A phenylalanine in a loop, directly after a leucine and a proline, is the most distinctive residue of this site on the target, an SRPBCC family protein from Gammaproteobacteria. The binder was a 113-residue nanobody, numbered here sequentially along the chain rather than by an antibody scheme. Every structure and effect below came from computational prediction, and none was measured.

Target: MPKQRIAITQDFPASRDAVFAHLTDHNKVGPILGAKMERIKDGDDAPNGVHSVRKVSIGPLSFEETVVRHEPPARMEYTVTSKAPIKNHRGIMLFEDTSDGCRLHYEILFDGRLPFTGGLIRKQLEAAIRKGLSRYARSLA

Starting nanobody: QVQLQESGGGLVQAGGSLRLSCAASGNTYSGFIMGWYRQAPGKEREFVAAITGDGSTNYADSVKGRFTISRDNAKNTVYLQMNSLKPEDTAVYYCASGIDGYWGQGTQVTVSS

Modelled complex:
């Protein structure tokens, strides 16, 4: 029962296939989500598929995330699988077609590892992700 | 591995000040968020203050305006400046690392009236 929740809806003026491929590519998504990211393990059946692992770096902080669900072009889910300032984490990206492109529903659930730190993390993470997704959407137009 | 070493505790009269230090050492980065917590005899451990690597802070209501958390990233050290101390601030003060969940051994602060 994580206490922190981010929920973002973002429209993109590009196909669901193209946006899904970009946002789920561990080697490309980092700048959009406000971090440096790199795939360090290929997935079972595809490089960015289930059980693929990415290293996330934000300044001196680094940790690893593992994909646990990958259903192109509609759904990807991932979780933190190394020591990190958050725990009980799940990220969920859901994509649907719209008349002018596609829509992402992005939900992130987590707790702060230390008591009373989750709110600080949620505020900064949500702001960075909203800004990055908005900028990416504008770049597609 | 990360080791956390608190210092600066002691006995002080009400109205006085103390500065606690928490040095992180070892071969591993100590973490993005650092925090101070305290536990008085017979009470649960409670939050005092937290600071992110970029300097954003959060404080318990009971210490706002009296305590200041700060950070020296070059030294991997976090500080808690405690001013206008009250007997109710008497507790063991613990430092904790947010990335790996390590806690220090604690340092006693005793505020006499």
């Amino acid at each position: 029962m994580p206490k922190q929740r981010i929920a973002i809806t973002q429209d993109f003026p590009a196909s669901r296939d193209a946006v899904f491929a970009h946002l789920t590519d561990h080697n490309k998504v980092g700048p959009i989500l406000g971090a440096k990211m790199e795939r360090i393990k290929d997935g079972d059946d595809a490089p960015n598929g289930v059980h693929s692992v990415r290293k996330v770096s934000i300044g001196p902080l680094s940790f690893e995330e593992t994909v646990v669900r990958h259903e192109p072009p509609a759904r990807m889910e991932y979780t933190v699988t190394s020591k990190a300032p958050i725990k009980n984490h799940r990220g969920i990206m859901l994509f649907e077609d719209t008349s002018d492109g596609c829509r992402l529903h992005y939900e992130i659930l987590f707790d702060g590892r230390l008591p009373f730190t989750g709110g600080l993390i949620r505020k900064q993470l949500e702001a960075a992700i909203r800004k990055g997704l908005s900028r990416y959407a504008r770049s597609l137009a | 591995q990360v080791q956390l070493q608190e210092s600066g505790g002691g006995l002080v009269q009400a109205g006085g000040s103390l500065r606690l230090s928490c040095a992180a050492s070892g071969n591993t980065y100590s973490g993005f968020i650092m925090g101070w917590y305290r536990q008085a005899p017979g009470k649960e451990r409670e939050f005092v203050a937290a600071i992110t690597g970029d300097g954003s802070t959060n404080y318990a209501d009971s210490v706002k305006g009296r305590f200041t958390i700060s950070r020296d990233n070059a030294k991997n050290t976090v500080y808690l400046q405690m001013n206008s101390l009250k007997p109710e601030d008497t507790a063991v003060y613990y430092c904790a690392s947010g990335i790996d969940g390590y806690w220090g051994q604690g340092t006693q602060v005793t505020v006499s009236s």

At the start, framework residue F47 lay against that phenylalanine, target F116, and binder Y37 hydrogen-bonded to the backbone of target P115. CDR1 met target L61, T117 and I121, CDR2 met the helix at L120 and Q124, and CDR3 reached L61, K83, A84 and L114. Each swap was made in the nanobody and compared with the best design up to that point, called the reference.

## Trial 1: G98N

G98 in CDR3 only grazed target A84, P85, R113 and L114. With asparagine there, the variant was predicted to bind more weakly than the reference and was dropped. N98 rested against target L114, but its side chain may have crowded a spot where CDR3 ran close to the target.

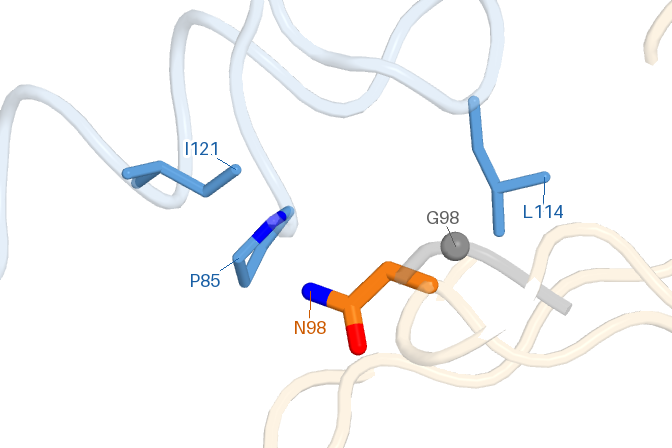
G98N near target P85, L114 and I121, with the old side chain gray, the new one orange and target residues blue. These views use one predicted model apiece and draw its polar contacts as dashes; the text goes by what most predictions agree on, which may be fewer bonds.

## Trial 2: G98S

The same glycine, next to the target's loops, became serine. Following this swap, the target was expected to be bound about as well as by the reference, which stayed in place. S98 contacted target P85 and L114, so a very small side chain apparently fitted without adding much.

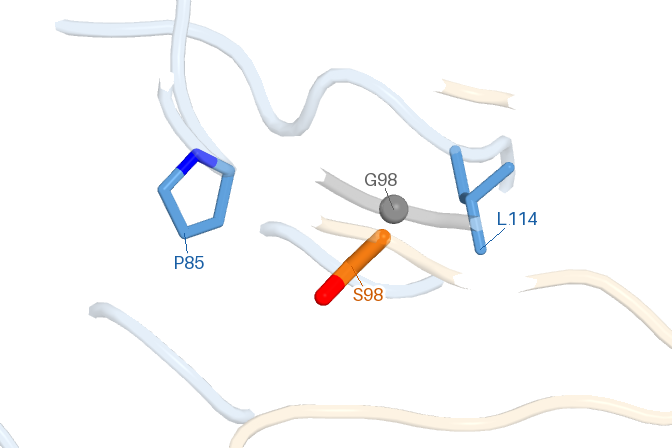
G98S beside target P85 and L114.

## Trial 3: G98L

Leucine put a branched hydrocarbon where G98 had brushed those loops. With it, the modelled complex was far less stable, and the swap was rejected. No reliable binding pose emerged. Leucine would suit the hydrophobic neighbors chemically, which suggests that its size was the problem.

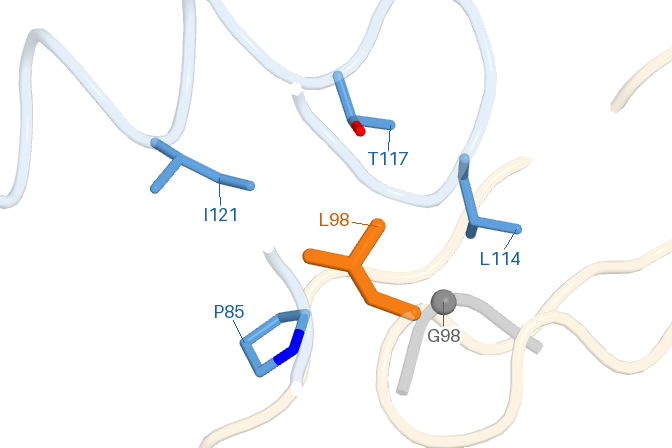
G98L with target P85, L114, T117 and I121.

## Trial 4: A96V

A96, at the base of CDR3, sat against target L114. The valine variant was predicted to bind more weakly than the reference, so alanine stayed. V96 still met L114, and binder N58 gained a hydrogen bond to the target's F116 backbone, but binder I99 lost contact with target A84. The branched side chain may have nudged CDR3 out of position.

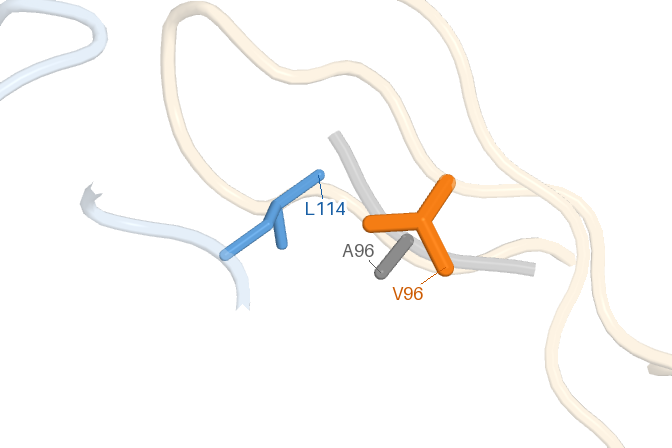
A96V next to target L114.

## Trial 5: S97G

S97 in CDR3 made only glancing contact with target L114. After the swap to glycine, predicted binding was about equal to that of the reference, which was retained. G97 skimmed L114 in the same way, suggesting that the serine hydroxyl had contributed little.

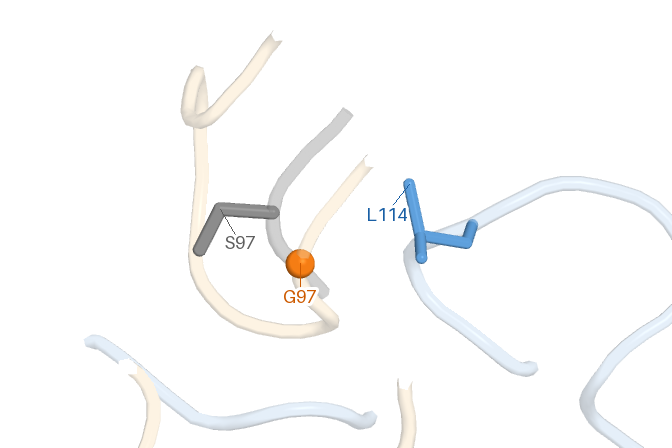
S97G and target L114.

## Trial 6: S56V

S56 in CDR2 hydrogen-bonded to target Q124. With valine in its place, the complex was computed to be about as stable as before, and the reference stood. V56 gave up the bond and only brushed target L120. The bond was probably worth little, as is common where water can take over a polar contact.

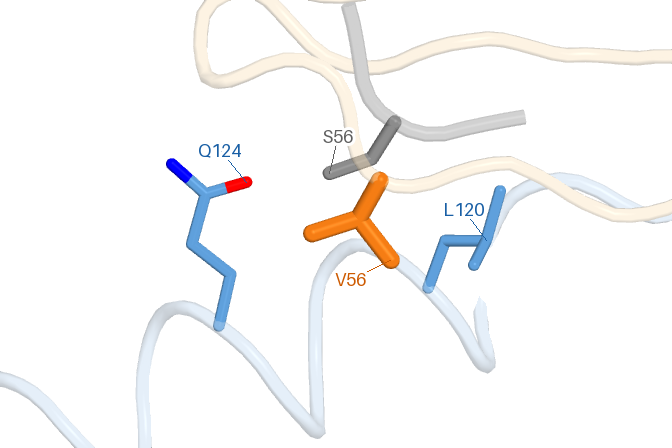
S56V with target L120 and Q124.

## Trial 7: G98K

Lysine brought a long, positively charged side chain to G98, which lightly touched target A84, P85, R113 and L114. Against the reference, predicted binding was far weaker, and glycine stayed. The variant could not be placed confidently on the target. Crowding seems likely, perhaps with added repulsion from target R113.

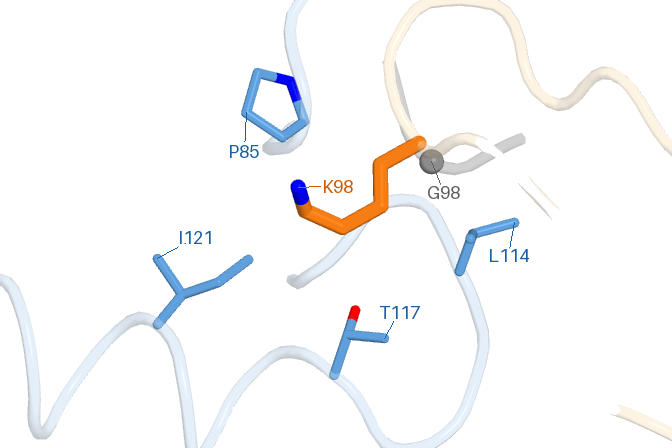
G98K among target P85, L114, T117 and I121.

## Trial 8: D100Y

D100 in CDR3 lay against target K83. Following the swap to tyrosine, the target was expected to be bound less well, so the reference was unchanged. Y100 still touched K83. Losing a negative charge beside that lysine could explain the result, although no salt bridge had been identified.

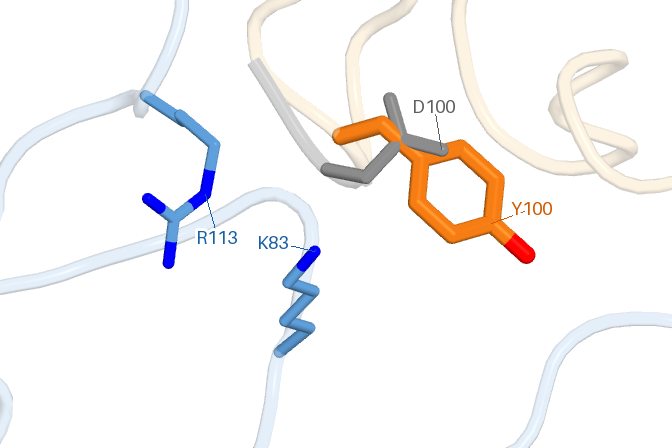
D100Y near target K83 and R113.

## Trial 9: G53W

G53 in CDR2 had no consistent contact with the target. Once the binder acquired tryptophan there, the modelled complex was more stable, and this variant became the reference. W53 lay against target G59 and P60. A broad ring can cover backbone and proline surface well, and the gain probably came from reaching a patch that glycine could not.

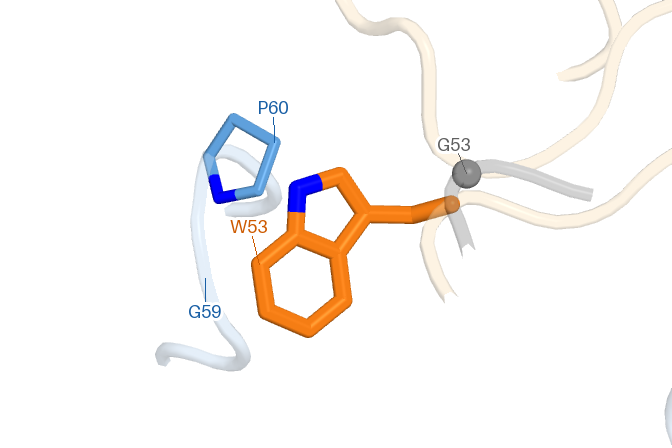
G53W with target G59 and P60.

## Trial 10: F32M

In the new reference, F32 in CDR1 contacted target L61 and P85. The methionine variant was predicted to bind more weakly and was set aside. M32 made no lasting target contact, and binder Y37 lost its contact with target L114. The flexible chain may have settled poorly where the ring had been.

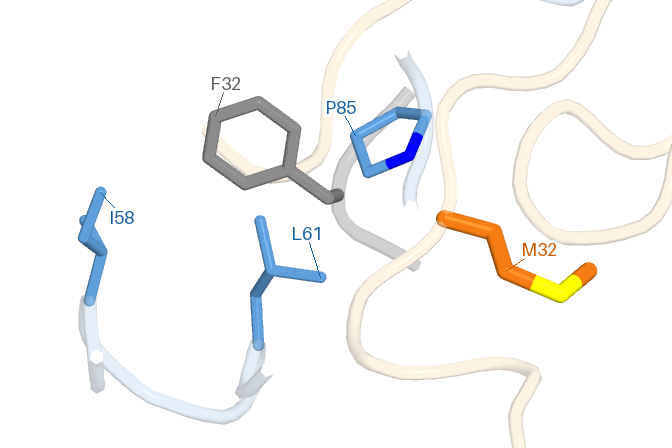
F32M near target I58, L61 and P85.

## Trial 11: N58Y

N58 in CDR2 just reached target F116 and L120. After the swap to tyrosine, computed binding was worse than for the reference, and asparagine stayed. Y58 leaned on L120, but binder I33 lost target I121 and binder Y37 lost target L114. The bulky ring may have made its own contact by shifting the rest of the binder.

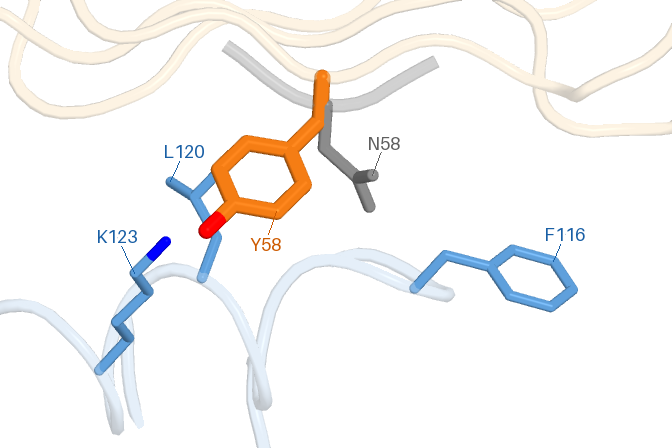
N58Y beside target F116, L120 and K123.

## Trial 12: G98K with W53 present

Lysine again replaced G98, which still grazed target A84, P85, R113 and L114. The complex was predicted to be far less stable than with the reference, and the swap was discarded. Again there was no dependable pose. The tryptophan in CDR2 apparently could not offset a poor fit in CDR3.

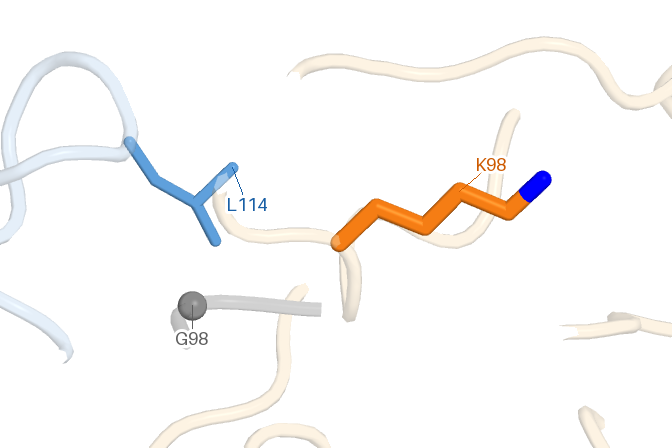
The G98K variant laid onto the earlier design's pose, with target L114.

## Trial 13: G98I

Isoleucine, which branches close to the backbone, replaced the same glycine beside the target's loops. This variant was predicted to bind far more weakly than the reference and was not kept. Its pose was too uncertain to read contacts from, but a shortage of room would fit this result along with the earlier ones here.

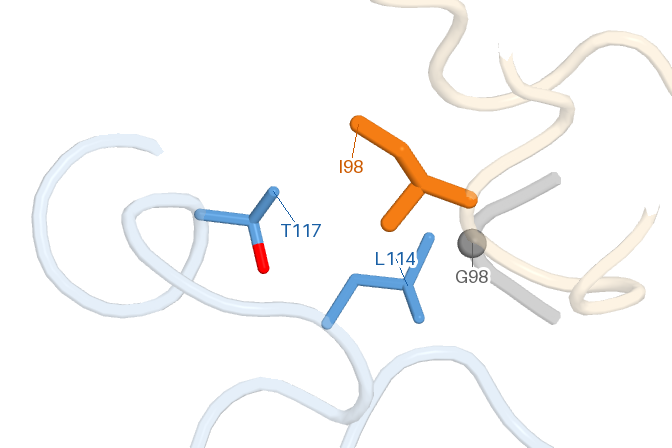
G98I with target L114 and T117.

## Trial 14: N58A

N58, in slight contact with target F116 and L120, was shortened to alanine. The target was expected to be bound about as well as before, leaving the reference unchanged. A58 only skimmed L120. Taken with the tyrosine result, this suggests that the position tolerated losing bulk better than gaining it.

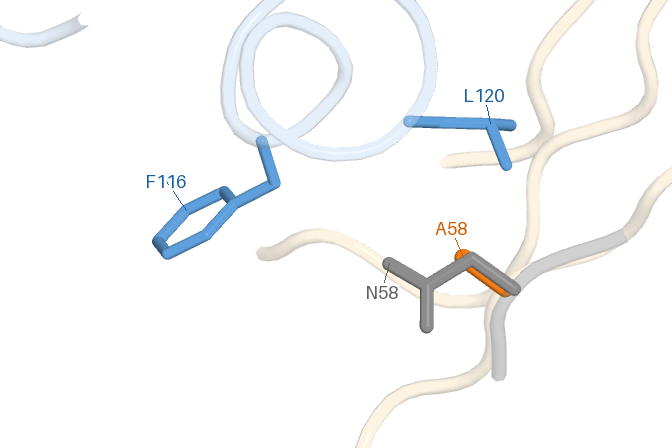
N58A next to target F116 and L120.

## Trial 15: F32G

This swap removed the F32 ring that rested on target L61 and P85. The modelled complex was about as stable as before, and the reference kept phenylalanine. G32 scarcely reached L61, and binder I99 lost its contact with that residue. The contacts do not explain why glycine was tolerated when methionine was not.

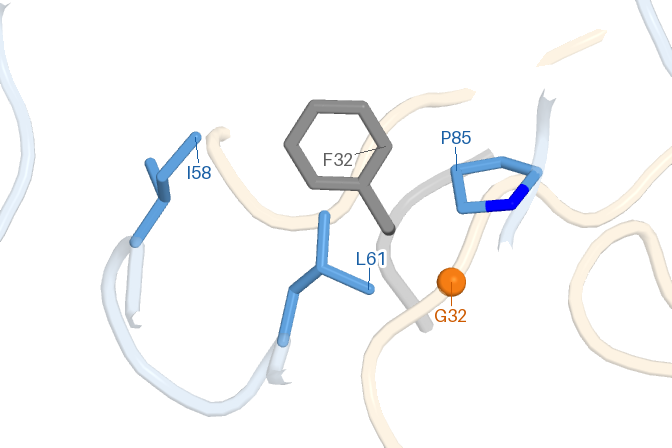
F32G with target I58, L61 and P85.

## Trial 16: T52I

T52 in CDR2 sat against L120 and Q124 on the target's helix. The isoleucine variant was predicted to bind more tightly and became the reference. I52 contacted target L120 and I121, so trading a hydroxyl for hydrocarbon probably suited this nonpolar helix face.

Nearby contacts shifted too. Binder Y29 and F32 picked up target P60 as W53 left it, F32 lost target P85, and binder I33 moved from target I121 to P85.

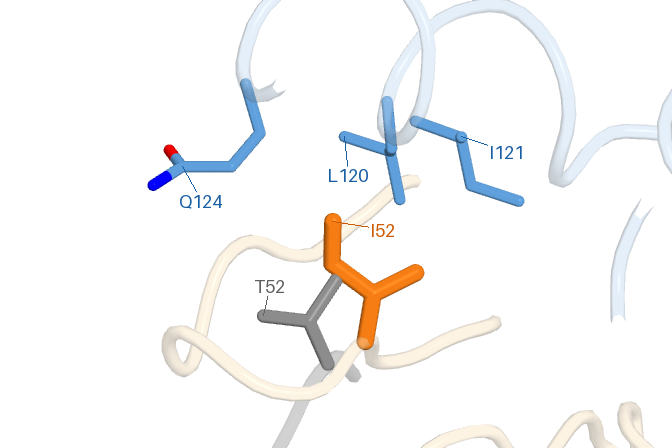
T52I beside target L120, I121 and Q124.

## Trial 17: I33P

I33 in CDR1 now rested on target P85. Following the swap to proline, the target was expected to be bound better than by the reference, and the swap was carried forward. P33 touched target P85 and T117. Binder S30 took over target P60 from Y29 and F32, F32 gained target A84 and P85, and binder A96 lost target L114. Proline restricts the backbone and may have held CDR1 in a better-fitting shape.

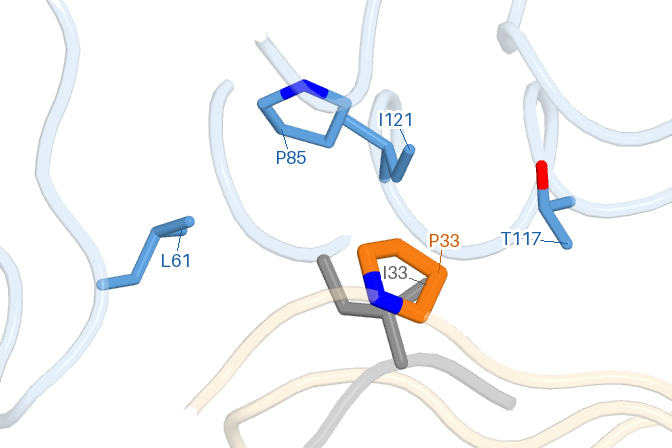
I33P among target L61, P85, T117 and I121.

## Trial 18: G31Y

G31 in CDR1 brushed target P60 and L61. With tyrosine there, the complex was computed to be about as stable as before, so the swap was not adopted. Y31 lay against P60, and binder I99 gained target L61, A84 and P85, while binder F32 lost A84 and P85. These gains and losses may have cancelled out.

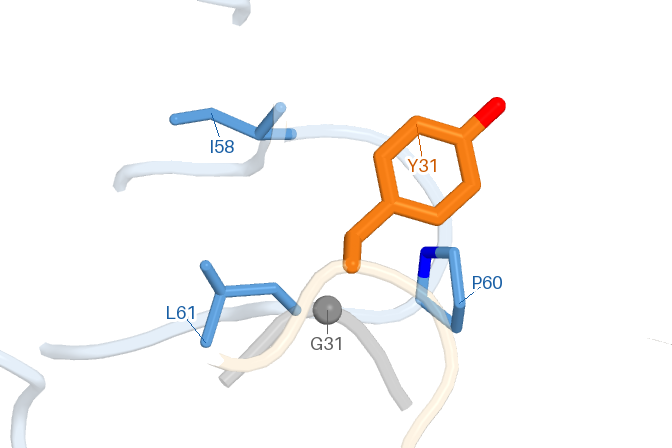
G31Y near target I58, P60 and L61.

## The resulting design

The best design came from trial 17 and carried G53W, T52I and I33P. It was predicted to bind far better than the starting nanobody, with a confidently modelled interface.

Final nanobody: QVQLQESGGGLVQAGGSLRLSCAASGNTYSGFPMGWYRQAPGKEREFVAAIIWDGSTNYADSVKGRFTISRDNAKNTVYLQMNSLKPEDTAVYYCASGIDGYWGQGTQVTVSS

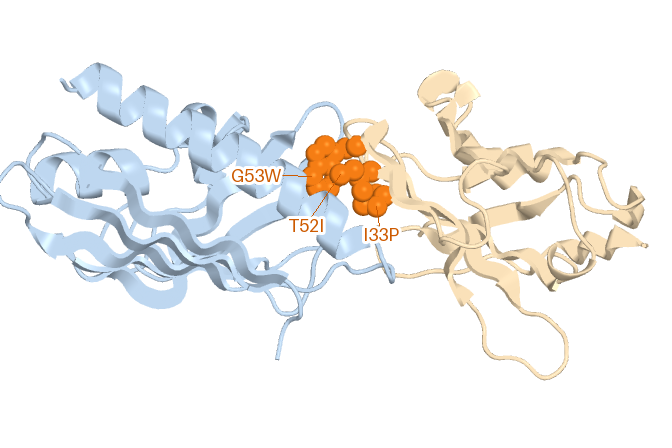
The whole final complex, with the target pale blue, the binder pale orange and the side chains changed by I33P, T52I and G53W as orange spheres.

## What this target wants from a binder

The predictions favored nonpolar side chains in CDR2 and CDR1. Position 53 benefited from a large aromatic, which ended up against target I58, L61, P85, I121 and Q124. Position 52 preferred isoleucine facing target L120 and I121, and position 33 preferred proline by target P85 and T117. Framework Y37 and F47 held target P115 and F116 in both the starting and final models, though neither was ever swapped.

The predictions also favored keeping the binder small at its close approaches: glycine or serine at 98, alanine at 96, and asparagine or alanine at 58. Aspartate did better than tyrosine at 100, beside target K83, and phenylalanine or glycine did better than methionine at 32. The clearest thing to avoid was bulk at 98, where asparagine weakened predicted binding and leucine, isoleucine and lysine weakened it severely.